User: The target is a GDSL-like protein from Leptospira.

Target sequence: MVQEFPGAVNRGIGGDLTETLLERIEEDVLSLNPKVIVLEIGGNDLIQGKCLHITETNLNRILEKIPKFNPNIKIVILGIPPVRNQTVNRVSPVLNLTWISIIRPYKNVEFLDGWQFLREKDRPVLDSEFWPGQDKIHVNEKAYRAWIHKLKPILLPYL

Starting minibinder sequence: MKILSYFNFFADDGKSTDQFIEQLAEYLYFFFVDDDSDDMDDDTIKEILYALKKVAKRWNLSEEEKDKLKKLLKPFDNHVFDVYDFIVE

The two are predicted to dock like this:
């Protein structure tokens, strides 16, 4: 992602939870005074079986901190994509609907829905072309390229 | 209505009430009606239902909008109506 967007800084931590991101976002992200934040979080909360209402509370707090710091920051939320693990896949749309409902009062927030371009045509599961094989909770490199393709027109005015 | 043809959560700005109603109906259809692997435990179902109730409350649906959702769900199972009643209550 950073190489495709030369001005971008990757502050993501693999396996990060909404709770741990909330604890570090001021120091690790907001201190950079960014124009745009691309936010992908909540998937690991589902994988670890965290309560949906606690995860939602943390998402609200993250979303509150950013405009408090600078109301002009553009936020692009990457939705939780379809996956092959059925337990995660049945719950992730609920978190995506939660995101959409909590961002409604915010004017500089956009939500990018991976289910539009990563799912099978006729079923609500990850398309085989984006599946890394035996891993049922992650997506392959082709999926990340598809995300980048969708992100480019959104990020271009800020680069 | 083409709920069955397209599973699109957020095709537009994601803030349209009509789009939310359609997306909620699609979720309920695919995961409460059409999903044959019905292994979801009761605690997970309860968490989903309370989360969806909060989501619906934030949208503050009018009686007309609730009726639109109910009509989208009408060709489906009685279980979906029980879920609908809980969510929009």
């Amino acid at each position: 992602m950073v190489q495709e967007f030369p001005g971008a800084v990757n502050r993501g931590i693999g396996g990060d939870l909404t709770e741990t991101l909330l604890e570090r976002i001021e120091e690790d992200v907001l201190s950079l005074n960014p124009k745009v934040i691309v936010l992908e979080i909540g998937g690991n909360d589902l994988i670890q079986g965290k309560c949906l209402h606690i995860t939602e509370t943390n998402l609200n707090r993250i979303l509150e901190k950013i405009p408090k710091f600078n109301p002009n920051i553009k936020i692009v939320i990457l939705g939780i994509p379809p996956v092959r693990n059925q337990t995660v896949n049945r719950v992730s749309p609920v978190l995506n609907l939660t995101w959409i409902s909590i961002i409604r009062p915010y004017k500089n927030v956009e939500f990018l829905d991976g289910w539009q371009f990563l799912r099978e045509k006729d079923r609500p599961v990850l398309d085989s072309e984006f599946w890394p094989g035996q891993d049922k909770i992650h997506v392959n490199e082709k999926a990340y390229r598809a995300w980048i393709h969708k992100l480019k027109p959104i990020l271009l005015p800020y680069l | 209505m083409k709920i069955l043809s397209y599973f699109n959560f957020f095709a537009d700005d994601g803030k349209s009430t009509d789009q939310f109603i359609e997306q909620l109906a699609e979720y309920l259809y695919f995961f409460f009606v059409d999903d044959d692997s019905d292994d979801m435990d009761d605690d997970t179902i309860k968490e989903i239902l309370y989360a969806l109730k909060k989501v619906a409350k934030r949208w503050n649906l009018s009686e007309e909008e609730k009726d639109k959702l109910k009509k989208l769900l009408k060709p489906f199972d009685n279980h979906v109506f029980d879920v609908y009643d809980f969510i929009v209550e």

Advisor: Every structure and outcome here reflects a computer model's view of the interface, not a laboratory measurement.

User: What is the expected binding outcome of F9R in the binder?

Advisor: Probably improved binding. The backbone of F9, in a loop, hydrogen bonds to target D113, whereas R9 has no lasting contact, so the contacts don't explain the gain. F9R enters the parent sequence, the best design so far.

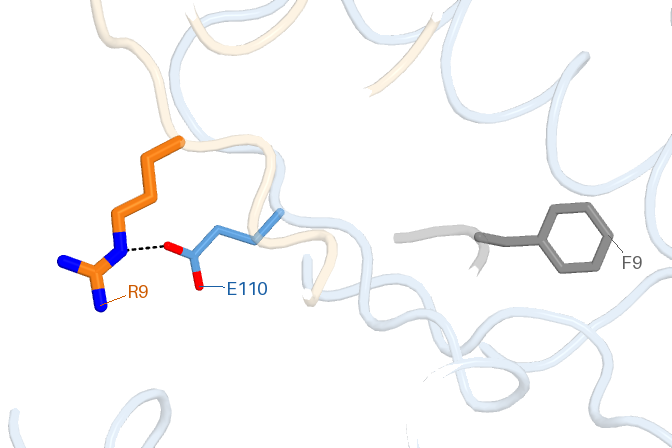
F9R near target E110, with the old side chain gray, the new one orange and target residues blue. Only one of the repeated predictions is pictured each time, with dashes for its possible hydrogen bonds; the description keeps to bonds found in a majority of the models.

User: Does Y27H sacrifice predicted binding strength?

Advisor: Yes, a great deal. Y27, in helix 1, hydrogen bonds to the backbone of target R90 and rests against P93 and V94. H27 touches target P93 and L97 but loses R90 and V94, and binder E26 loses its salt bridge to target R119. Histidine is probably too short and polar to cover this hydrophobic patch while reaching the backbone. Y27 stays.

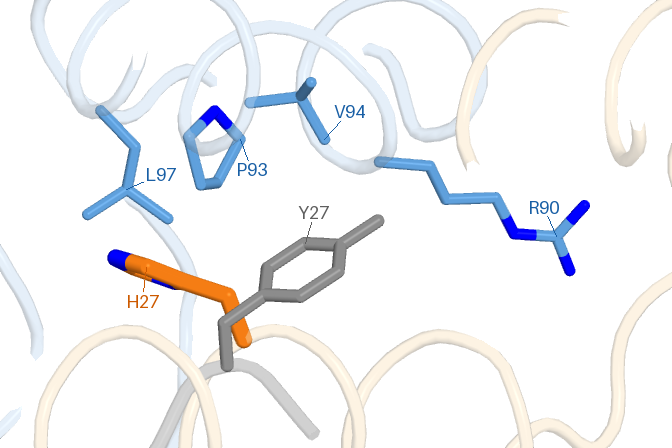
Y27H with target R90, P93, V94 and L97.

User: True or false: combining F10Q, E26L, D36N and E47I strengthens predicted binding.

Advisor: False; it gets much weaker. In helix 1, uncharged L26 cannot keep the salt bridge to target R119. In helix 2, I47 gives up E47's contact with target C51 and its hydrogen bond to the target L52 backbone. In the loops, N36 keeps a backbone hydrogen bond to target R90, and position 10 has no stable contact either way. The binder shifts, breaking the salt bridge from its D35 to target R90. The lost polar pairings may matter, but no replacement can be singled out.

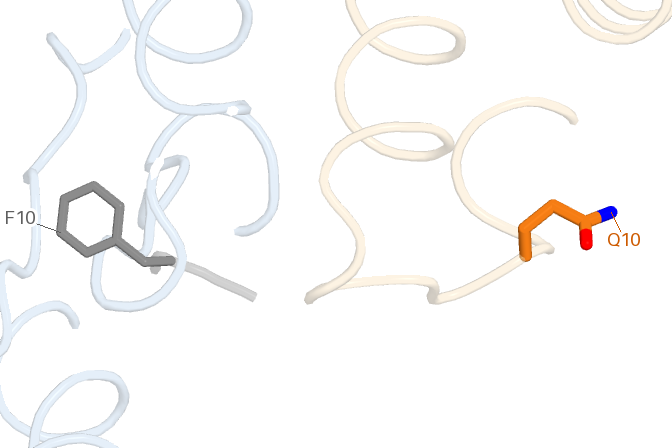
F10Q, with no target residue near enough to be drawn.

User: Give me a call on L4E, E26D, I48L and R58Q together: keep, cut, or indifferent?

Advisor: Cut; predicted binding worsens sharply. R58, in helix 2, forms a salt bridge with target E56, hydrogen bonds to S101 and lies against I102. Shorter, neutral Q58 retains only the backbone hydrogen bond to target R104. D26 keeps its charge but loses the bridge to target R119, perhaps for lack of reach. L48 adds target V91 to its V94 contact, and E4 loses a faint touch on target Q116. The binder also moves, so the cause may be shared.

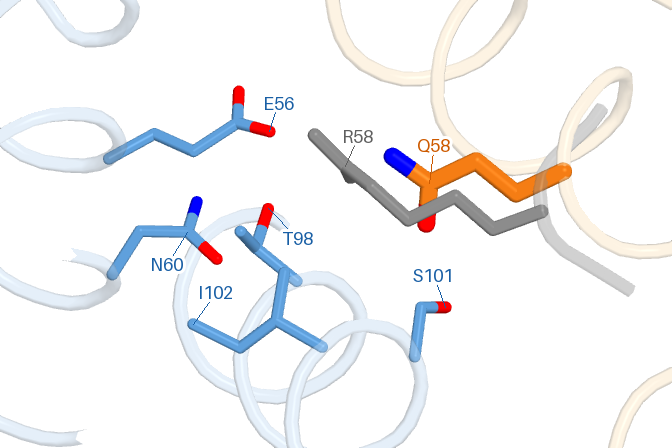
R58Q with target E56, N60, T98, S101 and I102.

User: Is the variant with R9K, Q23F, Y27F and R58H expected to bind better, worse, or the same as the parent sequence?

Advisor: Much worse. The model cannot place it reliably, so there are no new contacts to read. F27 lacks the hydroxyl that presumably bonds to the target R90 backbone, and H58 is a poor substitute for arginine's charge beside target E56. Either could hurt, but the changes at loop position 9 and at Q23, which grazes target L97, I100 and D113, cannot be excluded.

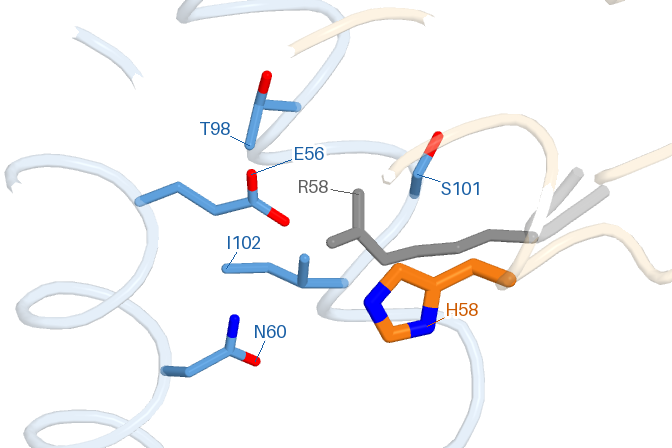
R58H with target E56, N60, T98, S101 and I102.

User: Is it correct to say that the variant with Q23N, E26L, I48T and A51L outperforms the parent sequence in predicted binding?

Advisor: Incorrect; it underperforms. In helix 2, the larger L51 presses against target E56 and V94, and T48 still meets V94. N23 stays as peripheral as Q23. However, L26 loses the salt bridge to target R119, and the binder shifts, parting its D35 from target R90. The added packing may not repay those charge pairs.

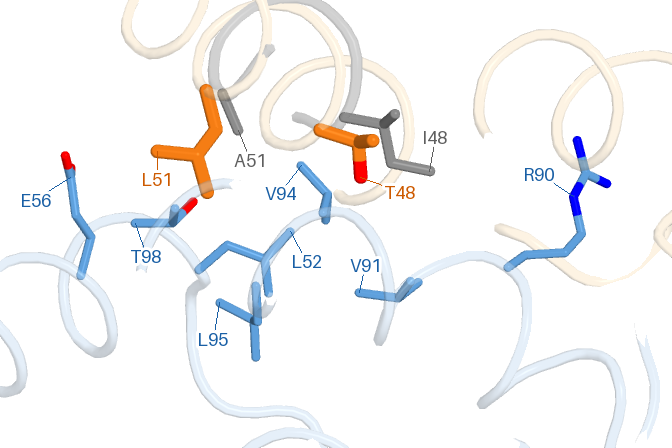
A51L and I48T with target L52, E56, V91, V94 and T98.

User: What is the expected binding outcome of L4F, F7Y, R9N and K54R together?

Advisor: Probably improved binding. In the parent sequence, loop residue F7 lies against target L112 and I154. Y7 instead meets target Q116 and hydrogen bonds to D113, plausibly through its new hydroxyl. In helix 2, R54 keeps lysine's salt bridge to target E56 and adds packing against H53 and E56. F4 only skims the target, and N9, like R9, has no lasting contact. Y7 and R54 are plausible contributors, though neither is tested alone. All four replacements join the parent sequence.

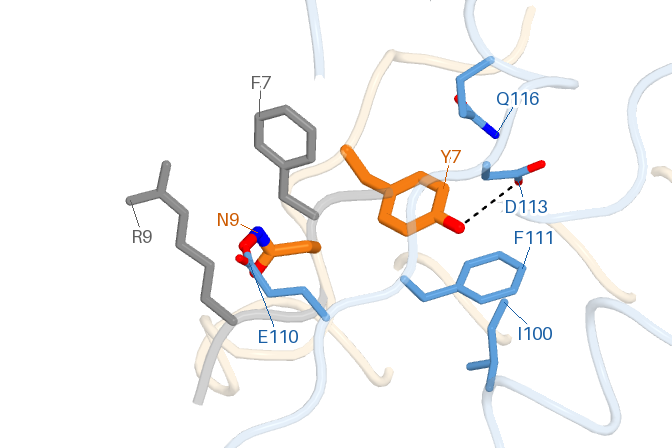
F7Y and R9N with target I100, E110, F111, D113 and Q116.

User: Does S5F sacrifice predicted binding strength?

Advisor: Yes, strength is sacrificed. Loop residue S5 brushes target Q116, while F5 finds no stable partner. The binder shifts, and although its D39 gains a salt bridge to target R90, S5 remains preferable. The contacts explain little, but a bulky ring with nowhere to settle might disturb the loop.

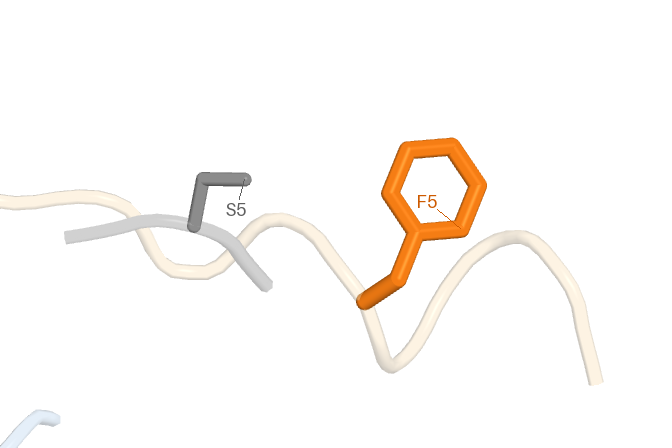
S5F, with no target residue within drawing range.

User: True or false: combining Y7R, F20I, L24V and R54K strengthens predicted binding.

Advisor: False; it becomes far weaker. R7 loses tyrosine's contacts with target D113 and Q116. K54 keeps the salt bridge to target E56 but not the extra packing. In helix 1, I20 only grazes target L97, which F20 covers, and V24 remains marginal. The binder also shifts. Thinner coverage of the target may be responsible, with each replacement's share unknown.

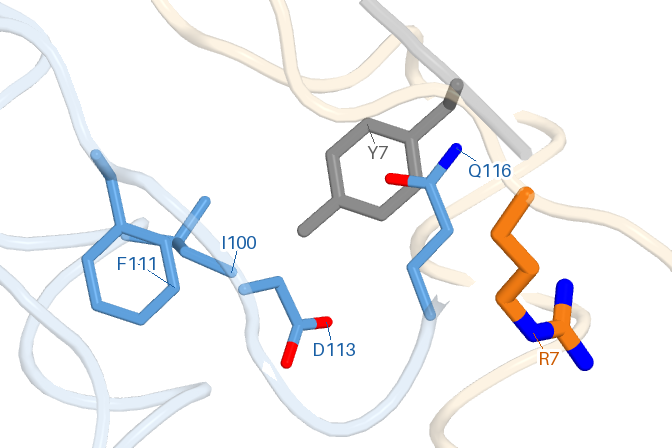
Y7R with target I100, F111, D113 and Q116.

User: Give me a call on Y6L, M40D, I48S and W59Y together: keep, cut, or indifferent?

Advisor: Indifferent; predicted binding is about flat, so the parent sequence stands. At the end of helix 2, Y59 still lies against target R104, trading I100 for S101 and losing W59's backbone hydrogen bond. S48 still touches target V94, and loop position 6 stays out of contact. D40 loses methionine's contact with target R90, but as the binder shifts, neighboring D39 forms a salt bridge with that arginine. Gains and losses may cancel.

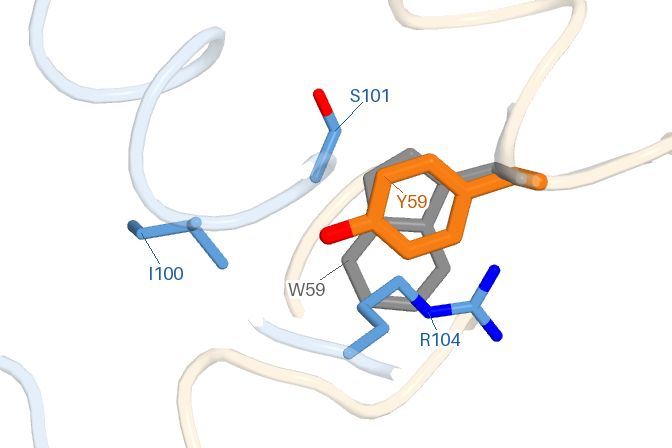
W59Y with target I100, S101 and R104.

User: Is the W59L variant expected to bind better, worse, or the same as the parent sequence?

Advisor: Worse, so W59 stays. L59 touches target S101 and R104 but loses I100, and binder positions 58 and 59 both lose backbone hydrogen bonds to R104. Tyrosine has the same neighbors as leucine and is tolerated, albeit alongside other replacements. This suggests that a flat aromatic ring suits the surface beside target R104.

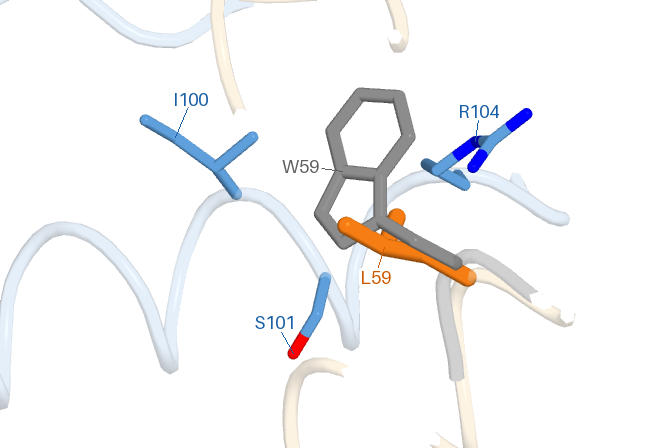
W59L with target I100, S101 and R104.

User: Is it correct to say that the variant with F4V, E26A, F30I and L52F outperforms the parent sequence in predicted binding?

Advisor: Incorrect; it underperforms badly. A26 cannot bridge to target R119. I30, in helix 1, still meets target P124, and V4 stays peripheral. F52, in helix 2, reaches target L97 as well as V94. The binder shifts, and its Y27 loses both target V94 and the hydrogen bond to R90. Displacing that tyrosine may be costly, whichever replacement causes it.

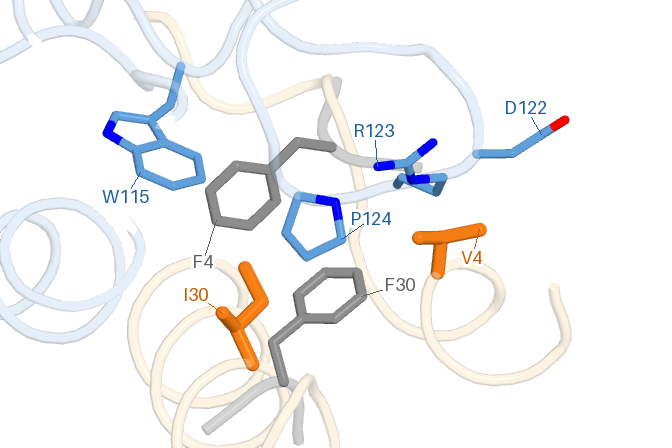
F4V and F30I with target W115, D122, R123 and P124.

User: What is the expected binding outcome of L24F, D35S, V55A and W59D together?

Advisor: Probably greatly diminished binding. V55, in helix 2, nestles among target L97, T98 and S101, while little A55 only brushes S101. Loop residue S35 loses the salt bridge to target R90, and F24 remains marginal. D59 gains a salt bridge to target R104 but loses I100, and the binder moves. The new charge pair apparently cannot offset the combined losses.

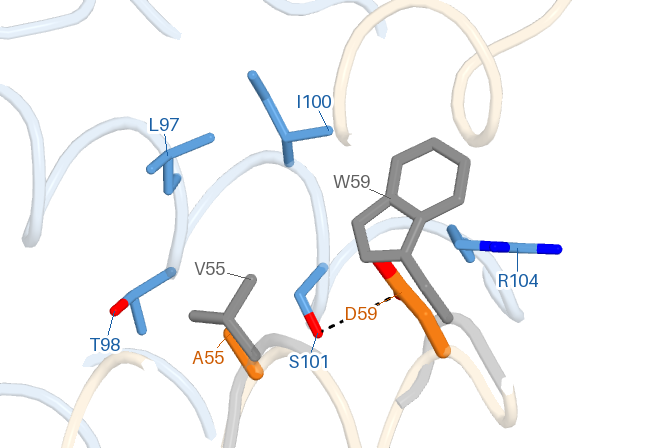
W59D and V55A with target L97, T98, I100, S101 and R104.

User: Does combining F4V, E47N, I48M and A51L sacrifice predicted binding strength?

Advisor: Yes, heavily. N47 loses target C51 and the hydrogen bond to the target L52 backbone. M48 leaves target V94 for L52 and V91, while L51 fills in against target L52, E56 and V94. V4 has no stable contact, and binder R54 loses target H53. Losing the acid at 47 or crowding helix 2 could each contribute.

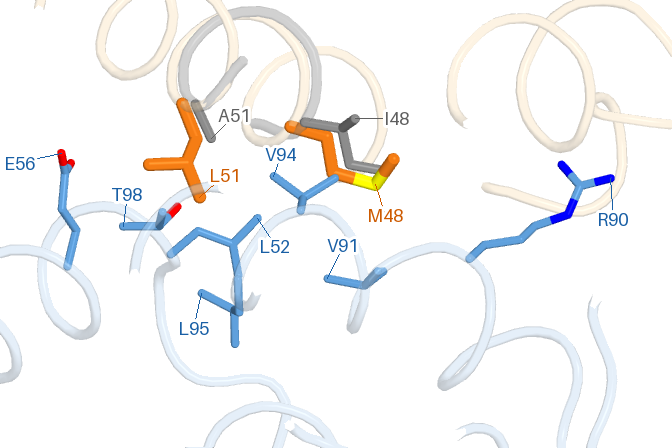
I48M and A51L with target L52, E56, V91, V94 and T98.

User: True or false: E47D strengthens predicted binding.

Advisor: False; it is essentially unchanged, and E47 stays. D47 preserves the contact with target C51 and the hydrogen bond to the target L52 backbone. Packing against that leucine increases, while binder W59 loses its backbone hydrogen bond to target R104. The shorter acid seems able to do the same job.

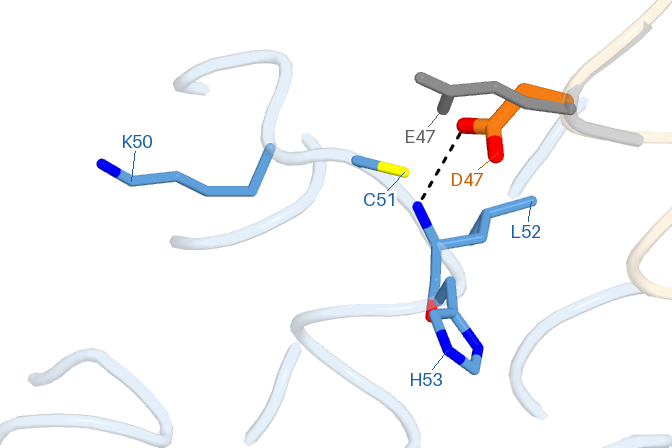
E47D with target K50, C51, L52 and H53.

User: Which design is best overall, and what does this target want?

Advisor: The best carries L4F, F7Y, F9N and K54R. It is predicted to bind better than the start, with a confidently modelled interface.

Final sequence: MKIFSYYNNFADDGKSTDQFIEQLAEYLYFFFVDDDSDDMDDDTIKEILYALKRVAKRWNLSEEEKDKLKKLLKPFDNHVFDVYDFIVE

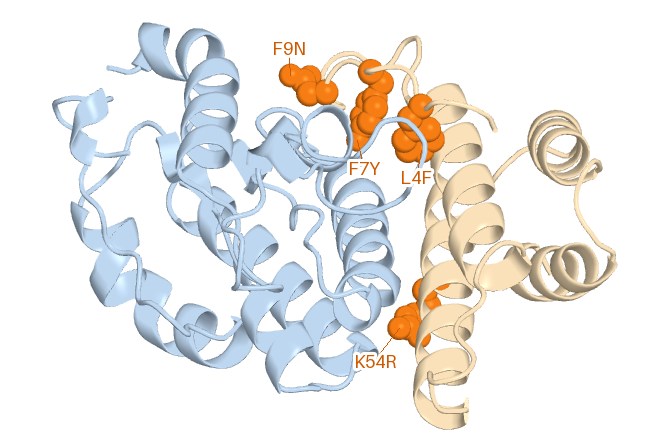
The final complex, with the target pale blue, the binder pale orange and side chains that differ from the start as orange spheres.

The predictions favor covering the target's hydrophobic stretch at P93, V94 and L97 with binder F20, Y27, L52 and V55, while binder F30 and F31 rest against target P124. Single replacements give the clearest preferences: tyrosine over histidine at 27, tryptophan over leucine at 59, serine over phenylalanine at 5, and either acid at 47.

Around that core, on the less direct evidence of combined replacements, they favor complementary polar groups: binder E26 for target R119, D35 for target R90, arginines at 54 and 58 for target E56, and Y7 for target D113. They argue against removing those charges, shrinking binder F20 or V55, or adding bulk at binder positions 51 and 52, where extra contacts appear only in variants predicted to bind more weakly.